# Shaping a nanobody against a split barrel stress protein

This site asks a binder to cover exposed aromatic and methionine side chains while also satisfying the charges and backbone polar groups among them. Burying the first kind of surface usually pays, whereas burying the second is costly unless new partners replace the displaced water. The target is a general stress protein with an FMN-binding split barrel domain, from the Chryseobacterium group, and the binder is a 116-residue nanobody.

Target sequence: MKKASLKTIAERMKNLDFCMMVTQDGKQVSHSRPMSNNGKVEYDGDSWFFSYEDSHKVDQIMNNHHVNLIYQTDDLLFIECIGAGEIIQDKDTLKEKWVEDLDQWFPQGIETPGICLIKVRASKVRFWHKEEEGEYTSKS

Starting nanobody: QLQLVESGGGLVQAGGSLRLSCTASGSTYVMGWFRQGPGKEREFVAVISWKRNTKYYVDSVKGRFTISRDNAKNTLYLQMNSLKSEDTAVYYCAALPPGLTDIFYWGKGTRVTVSS

Co-folded model of the target and the binder:
Amino acid sequence: MKKASLKTIAERMKNLDFCMMVTQDGKQVSHSRPMSNNGKVEYDGDSWFFSYEDSHKVDQIMNNHHVNLIYQTDDLLFIECIGAGEIIQDKDTLKEKWVEDLDQWFPQGIETPGICLIKVRASKVRFWHKEEEGEYTSKS
Amino acid sequence: QLQLVESGGGLVQAGGSLRLSCTASGSTYVMGWFRQGPGKEREFVAVISWKRNTKYYVDSVKGRFTISRDNAKNTLYLQMNSLKSEDTAVYYCAALPPGLTDIFYWGKGTRVTVSS
């Protein structure tokens, strides 16, 4: 696997509209669901998602922090993010991460009942694009 | 708020086909179909990126179901072929707003019954 910079990864993520987030339940069964992306936010090794505190995926992440994010396109780009999930409820962080695109969908903004953030810190990000491939590994 | 109106459910024999439709009242970003079978939790079926036409399917429907959209009609489709009794469920149209979220907006659902 060729080494890739975080910058290379970020450029490939720029035009992706969604990923599949994979979490594990208490029986180690994998569950996945679509998560929207925002190409206006530059990828820096952390992926941030607004979610509801009482969702199954949040409960699963609280009990097993291993999270995979899977991206694919019709252009034969595939990205796998291997990371750790964390649930964040701190209002200052919610405010910092809020994107204006959400305003028309969530009139109460960060005060939306039950809203939280899921942070996924990548330890490894791999991509395949046609015949090209690369891997970023975090130092932490 | 975005409104989602599904149609096209009904009774069909195994091996048959149905086409579900979902009309959206406003802007769309990522849309999809979920289903809830008898005694089961709601499960993902398929998703499509509205502007990029990128698609993803759960393994159990690959090759049988096709998700598509018509931008002019602001309408999402699910073409379901080679239907099995296991496909019996209430099918829900779902919209995922832009902006790094997993919070779906849901339609009321349309019932599909596959008889043997």

Numbering is sequential along each chain and follows no antibody scheme. All structures and outcomes here are computed rather than measured, so real binding may differ.

## 1. Position 98

With P to G at position 98, the predicted complex is about as tight as the starting one. Binder P98 rests against target D101 and W105, whereas glycine only grazes target S36, D101 and L102. A new contact between binder T101 and target F50 may offset the loss. The starting sequence remains the working design.

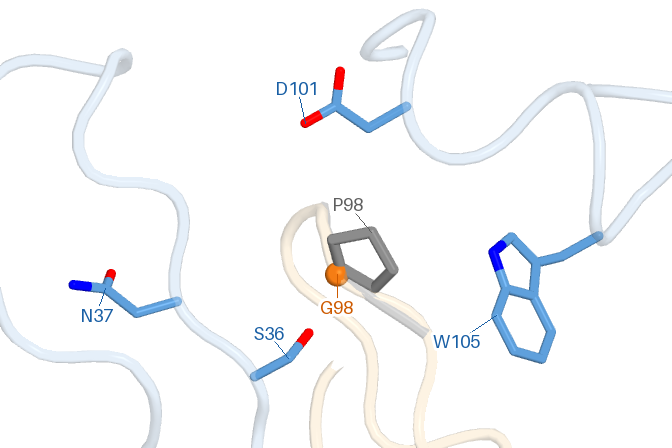
P to G at position 98 near target S36, N37, D101 and W105, with the old side chain gray, the new one orange and target residues blue. In every panel, a dashed line is a polar contact in that particular model; the description keeps to bonds found in a majority of the models.

## 2. Positions 54 and 96

With T to D at position 54 and L to A at position 96, computed binding comes out stronger. Binder D54 keeps threonine's contact with target F18, reaches target T73 and hydrogen bonds to the backbone of target D74. Binder A96 largely gives up leucine's packing against target P34, M35 and S36. Either the new bond or the extra room could be responsible. Both substitutions enter the working design.

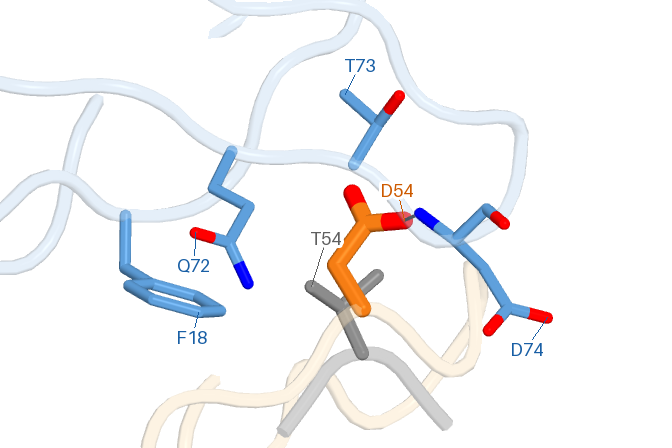
T to D at position 54, with target F18, Q72, T73 and D74.

## 3. Position 99

The mutant with G to P at position 99 is predicted to be equivalent to the working design. Glycine skims target S36, N37 and N38, while proline settles against target N38 and V99. The added contact brings no evident benefit, and glycine stays.

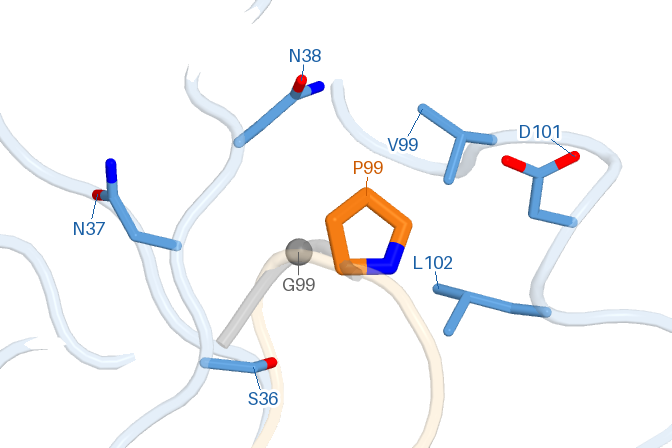
G to P at position 99, with target S36, N38, V99 and their neighbours.

## 4. Position 51

If the binder takes on K to R at position 51, its engagement is expected to be preserved. Lysine hardly reaches target D17, but arginine forms a salt bridge with it and hydrogen bonds to the backbone of target N15. The cost of stripping water from these groups may cancel the gain. The substitution is not kept.

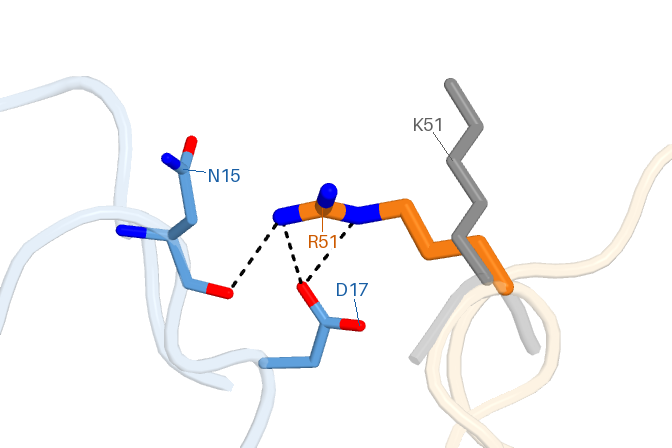
K to R at position 51, with target N15 and D17.

## 5. Positions 54 and 97

Together, D to N at position 54 and P to V at position 97 seem strongly unfavorable to predicted binding. Binder N54 still touches target F18 and T73 but loses the hydrogen bond to the backbone of target D74. Binder V97 keeps proline's contacts with target S36 and W105, trading target L102 for F106. The lost bond or a less constrained loop could explain the drop, and neither substitution is retained.

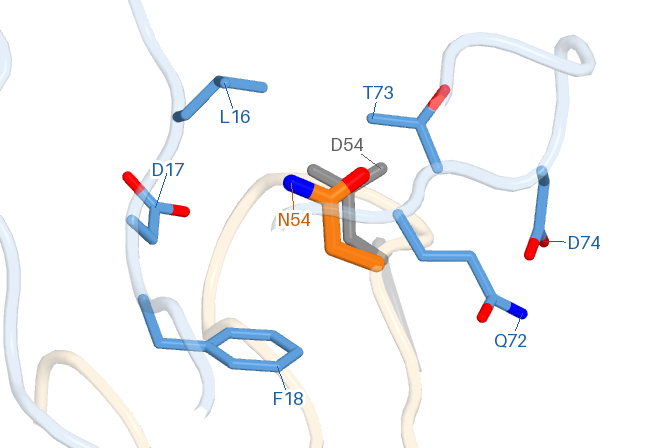
D to N at position 54, with target F18, T73, D74 and their neighbours.

## 6. Position 53

Under N to D at position 53, the modelled interaction is essentially unaffected. Asparagine lies at the edge of contact with target D74, and aspartate sits against it, bringing like charges together. Water may screen the repulsion. The working design keeps asparagine.

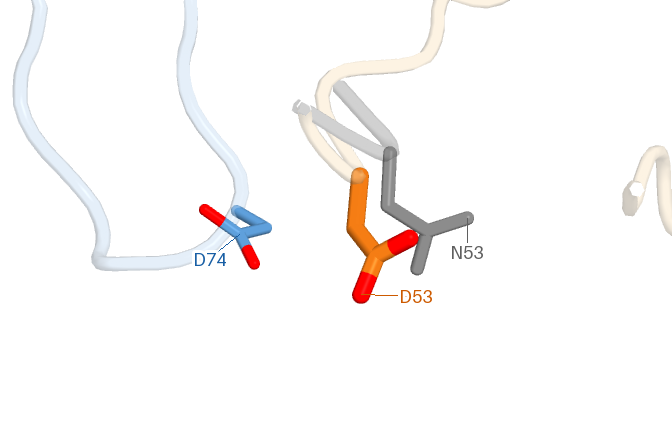
N to D at position 53, with target D74.

## 7. Positions 30 and 56

The complex bearing V to T at position 30 and Y to N at position 56 is predicted to be far looser. Binder T30 still touches target F18, but replaces valine's packing against target D17 with a bond to its backbone. Binder N56 meets target F18 and M20, as tyrosine does. Both substitutions put more polar groups against a hydrophobic patch, a plausible penalty that cannot be assigned to either alone. Both are dropped.

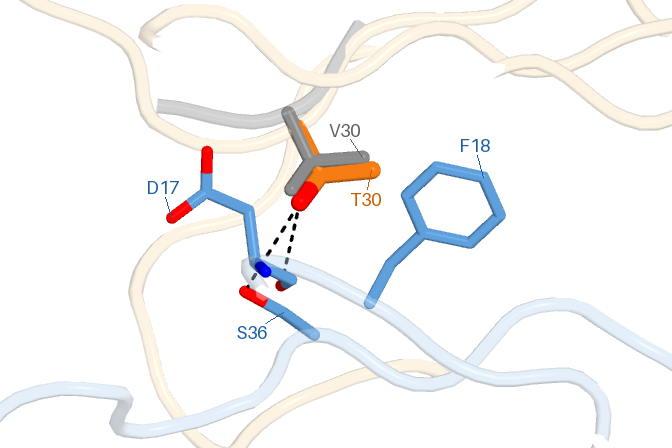
V to T at position 30, with target D17, F18 and S36.

## 8. Positions 29 and 98

With Y to T at position 29 and P to R at position 98, computed binding comes out about equal. Binder T29 still touches target D17 but lacks tyrosine's hydrogen bonds to it and to the target backbone at N37 and G39. Binder R98 turns proline's contact with target D101 into a salt bridge, while also meeting target N38 and the like-charged K40. Gains and losses may balance, and the working design stands.

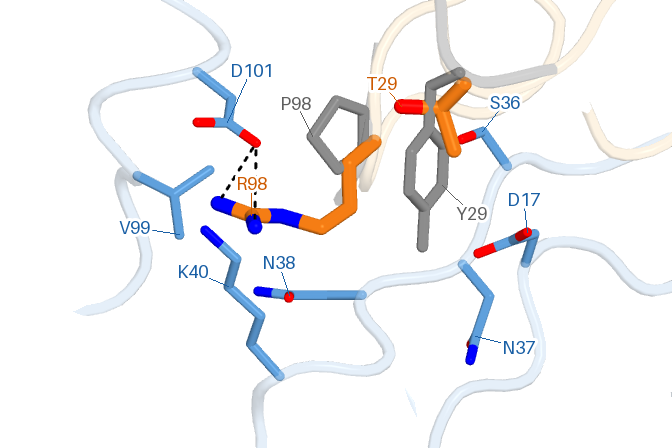
P to R at position 98 and Y to T at position 29, with target residues including D17, N38, K40 and D101.

## 9. Positions 99 and 103

The mutant with G to R at position 99 and I to L at position 103 is a weaker predicted binder than the working design. Both original residues make only glancing contact. Binder R99 now lies against target N38, V99 and L102, and binder L103 against target P34. These added contacts do not explain the decline. Neither substitution is kept.

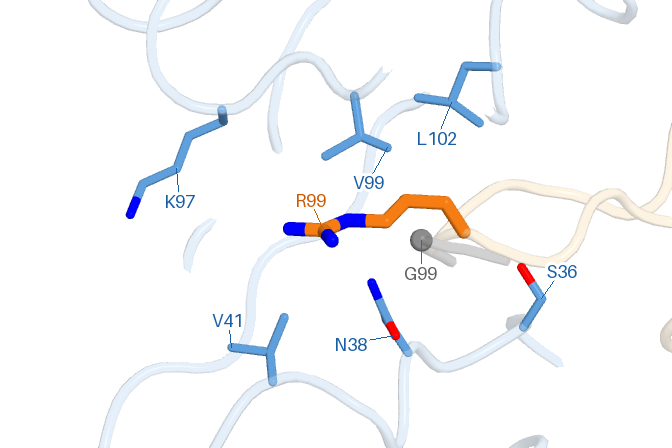
G to R at position 99, with target N38, V99, L102 and their neighbours.

## 10. Positions 99 and 100

If the binder takes on G to P at position 99 and L to G at position 100, its engagement is expected to be enhanced. Binder G100 preserves leucine's backbone pairing with target F50. Binder P99 lies against target V99, D101 and L102, and the backbones of binder P99 and T101 gain hydrogen bonds to target S36.

Proline alone is neutral in mutant 3, so the glycine matters, either by itself or in partnership. Its flexibility may let the loop seat more closely. Both substitutions are carried forward.

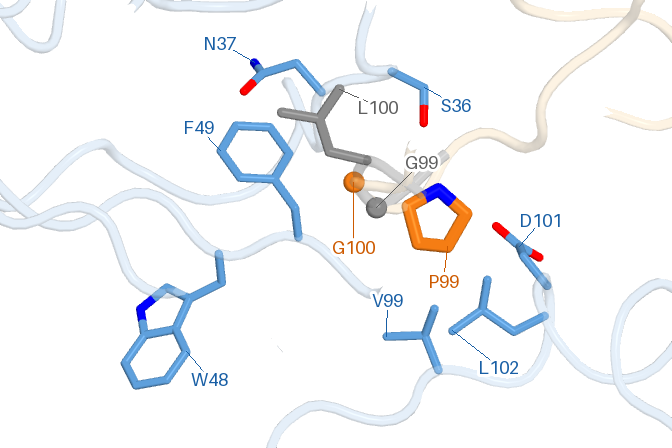
L to G at position 100 and G to P at position 99, with target residues including S36, V99, D101 and L102.

## 11. Position 56

Y to W at position 56 seems inconsequential for predicted binding. Tryptophan covers target F18, M20 and Q72, as tyrosine does, and extends to target I70. The smaller aromatic apparently covers this patch well enough, and tyrosine stays.

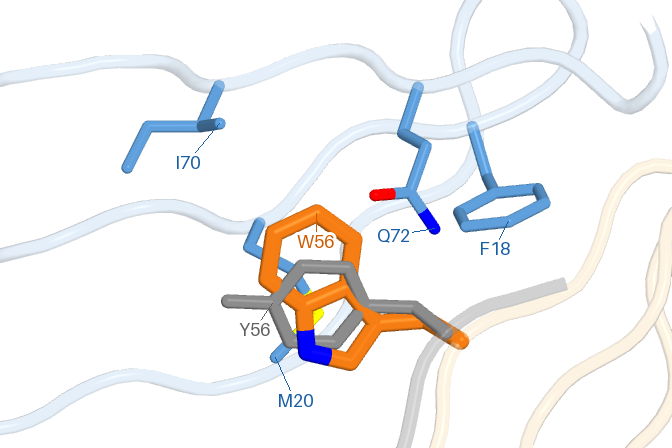
Y to W at position 56, with target F18, M20, I70 and Q72.

## 12. Position 47

Under V to I at position 47, the modelled interaction is essentially unchanged. Both side chains sit against target F18 and P34, so the extra carbon finds no new partner. The working design keeps valine.

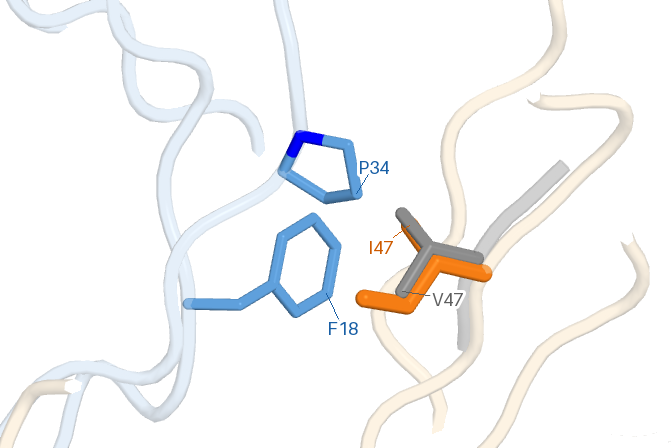
V to I at position 47, with target F18 and P34.

## 13. Position 98

The complex bearing P to L at position 98 is predicted to be tighter. In the current loop, proline only brushes the target. Leucine fits against target D101, L102 and W105, and its backbone bonds to target S36. Among other shifts, binder G100 pairs with the backbone of target S36 and binder S49 bonds to target D17, although binder K55 loses a salt bridge to target D74.

Leucine plausibly helps by covering the hydrophobic face of the target helix and lifting proline's backbone constraint. It joins the working design.

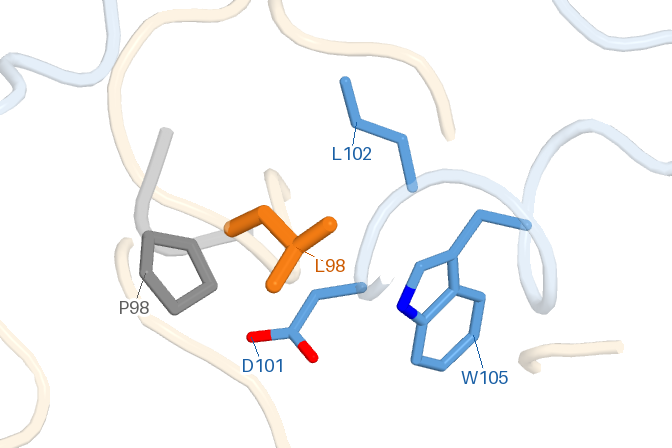
P to L at position 98, with target D101, L102 and W105.

## 14. Positions 98 and 104

With L to I at position 98 and F to M at position 104, computed binding comes out about equal. Binder I98 reproduces leucine's contacts. Binder M104 keeps target F106 but exchanges target S51 and Y52 for W105. Similar hydrophobic coverage seems to suffice, and the working design is unchanged.

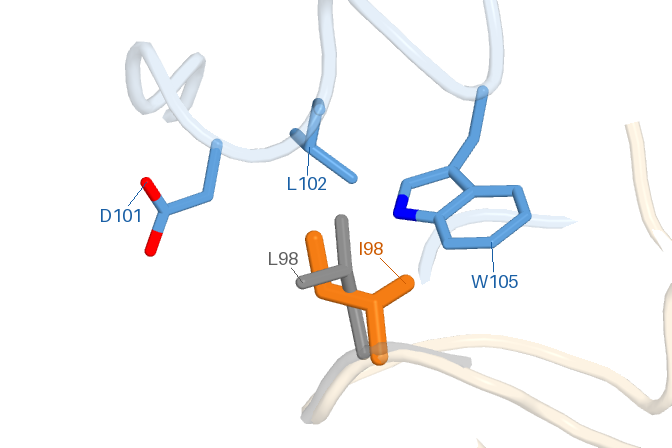
L to I at position 98, with target D101, L102 and W105.

## 15. Positions 97 and 104

The mutant with P to T at position 97 and F to N at position 104 is predicted to bind equivalently. Binder T97 loses proline's contact with target W105 and finds no lasting partner. Binder N104 leaves target S51, Y52 and F106 for W105. Binder T101 and D102 also reach that tryptophan, perhaps compensating. Neither substitution is adopted.

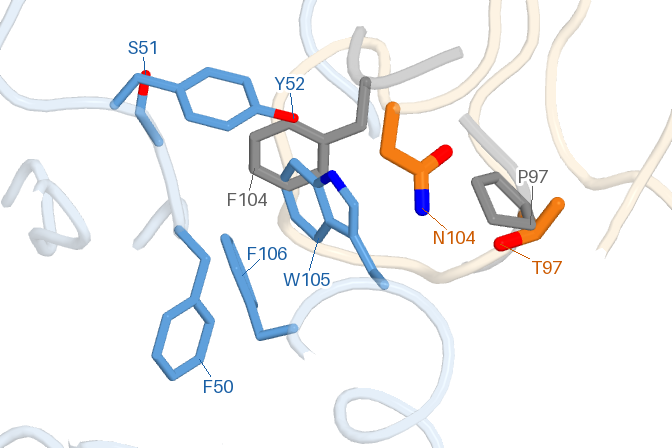
F to N at position 104 and P to T at position 97, with target F50, S51, Y52, W105 and F106.

## 16. Positions 101 and 102

If the binder takes on T to L at position 101 and D to W at position 102, its engagement is expected to be severely impaired. Binder L101 touches target L102 but loses the backbone pairing with target S36. Binder W102 keeps the backbone bond to target F50, yet cannot replace aspartate's hydrogen bond to target S51 or its salt bridge with target K57. Bulk appears a poor exchange for these polar interactions, and both substitutions are discarded.

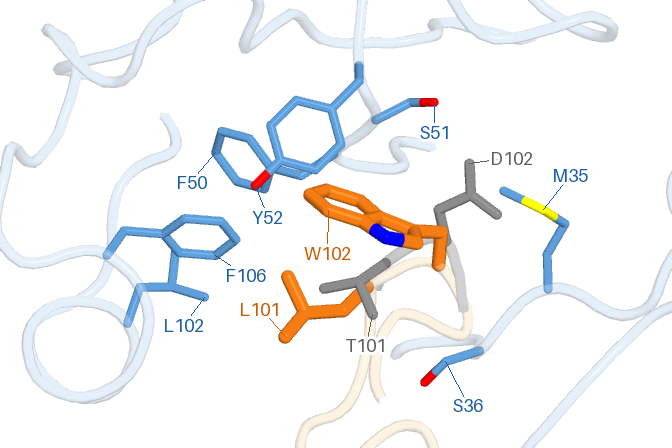
D to W at position 102 and T to L at position 101, with target residues including M35, S36, F50, S51 and L102.

## 17. Positions 97 and 101

Together, P to F at position 97 and T to G at position 101 seem unfavorable to predicted binding. Binder F97 still meets target W105, and binder G101 keeps and extends the backbone bonding to target S36, so local contacts explain little. Elsewhere, the contacts of binder V30, S49 and L98 with target S36, D17 and D101, respectively, are reduced. Removing proline while adding glycine may leave the loop too mobile. The working design stands.

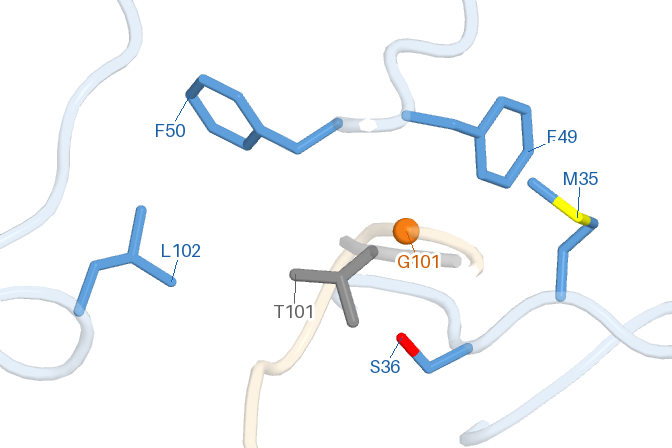
T to G at position 101, with target M35, S36, F49, F50 and L102.

## 18. Positions 101 and 102

Under T to H at position 101 and D to F at position 102, the modelled interaction is strongly disfavored. Binder H101 keeps the backbone pairing with target S36 and reaches target N37 and N38. Binder F102 lies against target F50, L102 and F106, forfeiting aspartate's polar links to target F50, S51 and K57. As in mutant 16, losing aspartate is a plausible cause, though position 101 changes both times. Neither substitution is kept.

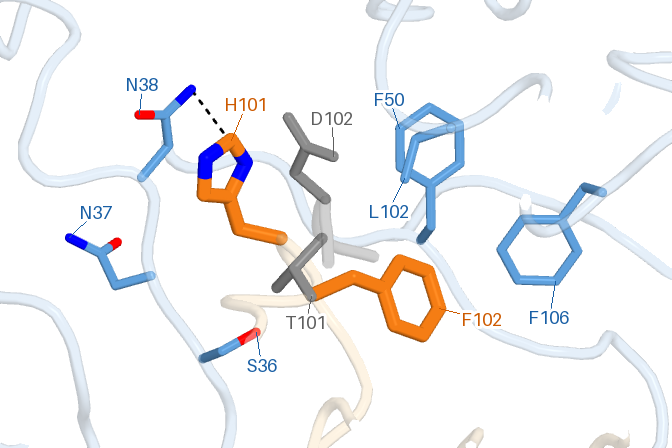
D to F at position 102 and T to H at position 101, with the old binder laid onto the new pose beside target S36, N37, N38, F50, L102 and F106.

## The resulting design

The best design overall is mutant 13, predicted to bind far better than the start. It carries T to D at position 54, L to A at position 96, P to L at position 98, G to P at position 99 and L to G at position 100.

Final nanobody: QLQLVESGGGLVQAGGSLRLSCTASGSTYVMGWFRQGPGKEREFVAVISWKRNDKYYVDSVKGRFTISRDNAKNTLYLQMNSLKSEDTAVYYCAAAPLPGTDIFYWGKGTRVTVSS

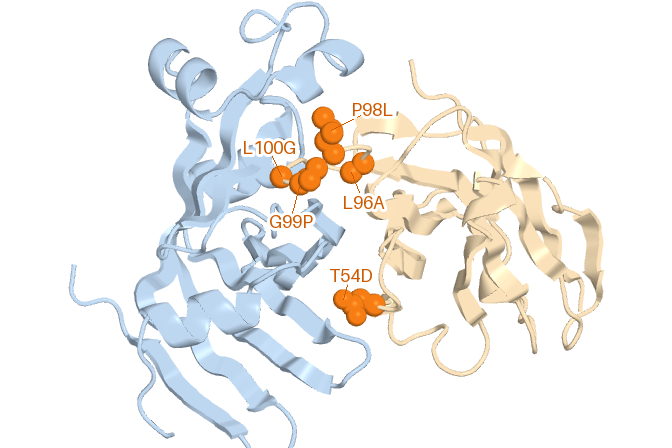
The final complex, with the target pale blue, the binder pale orange and the side chains that differ from the start as orange spheres.

## What this target wants

The predictions favor a binder loop whose backbone pairs with target S36 and F50. Binder P99 with G100 suits that arrangement, alongside a branched hydrophobic residue at binder position 98 that covers target L102 and W105. They also favor keeping binder T101 and D102, with the aspartate facing target S51 and K57. Bulky replacements of that pair cost heavily.

Around target F18, M20 and P34, the favored binder surface is largely nonpolar: valine at position 30, valine or isoleucine at 47, and an aromatic at 56. At the rim, binder D54 bonds to the target backbone, although its benefit is seen only together with binder A96.

The paired changes to avoid also include small polar residues at binder positions 30 and 56, N54 with V97, F97 with G101, and R99 with L103. Binder positions 29, 51, 53 and 104 tolerate the substitutions tried, and an extra salt bridge or a larger contact patch does not by itself ensure better predicted binding.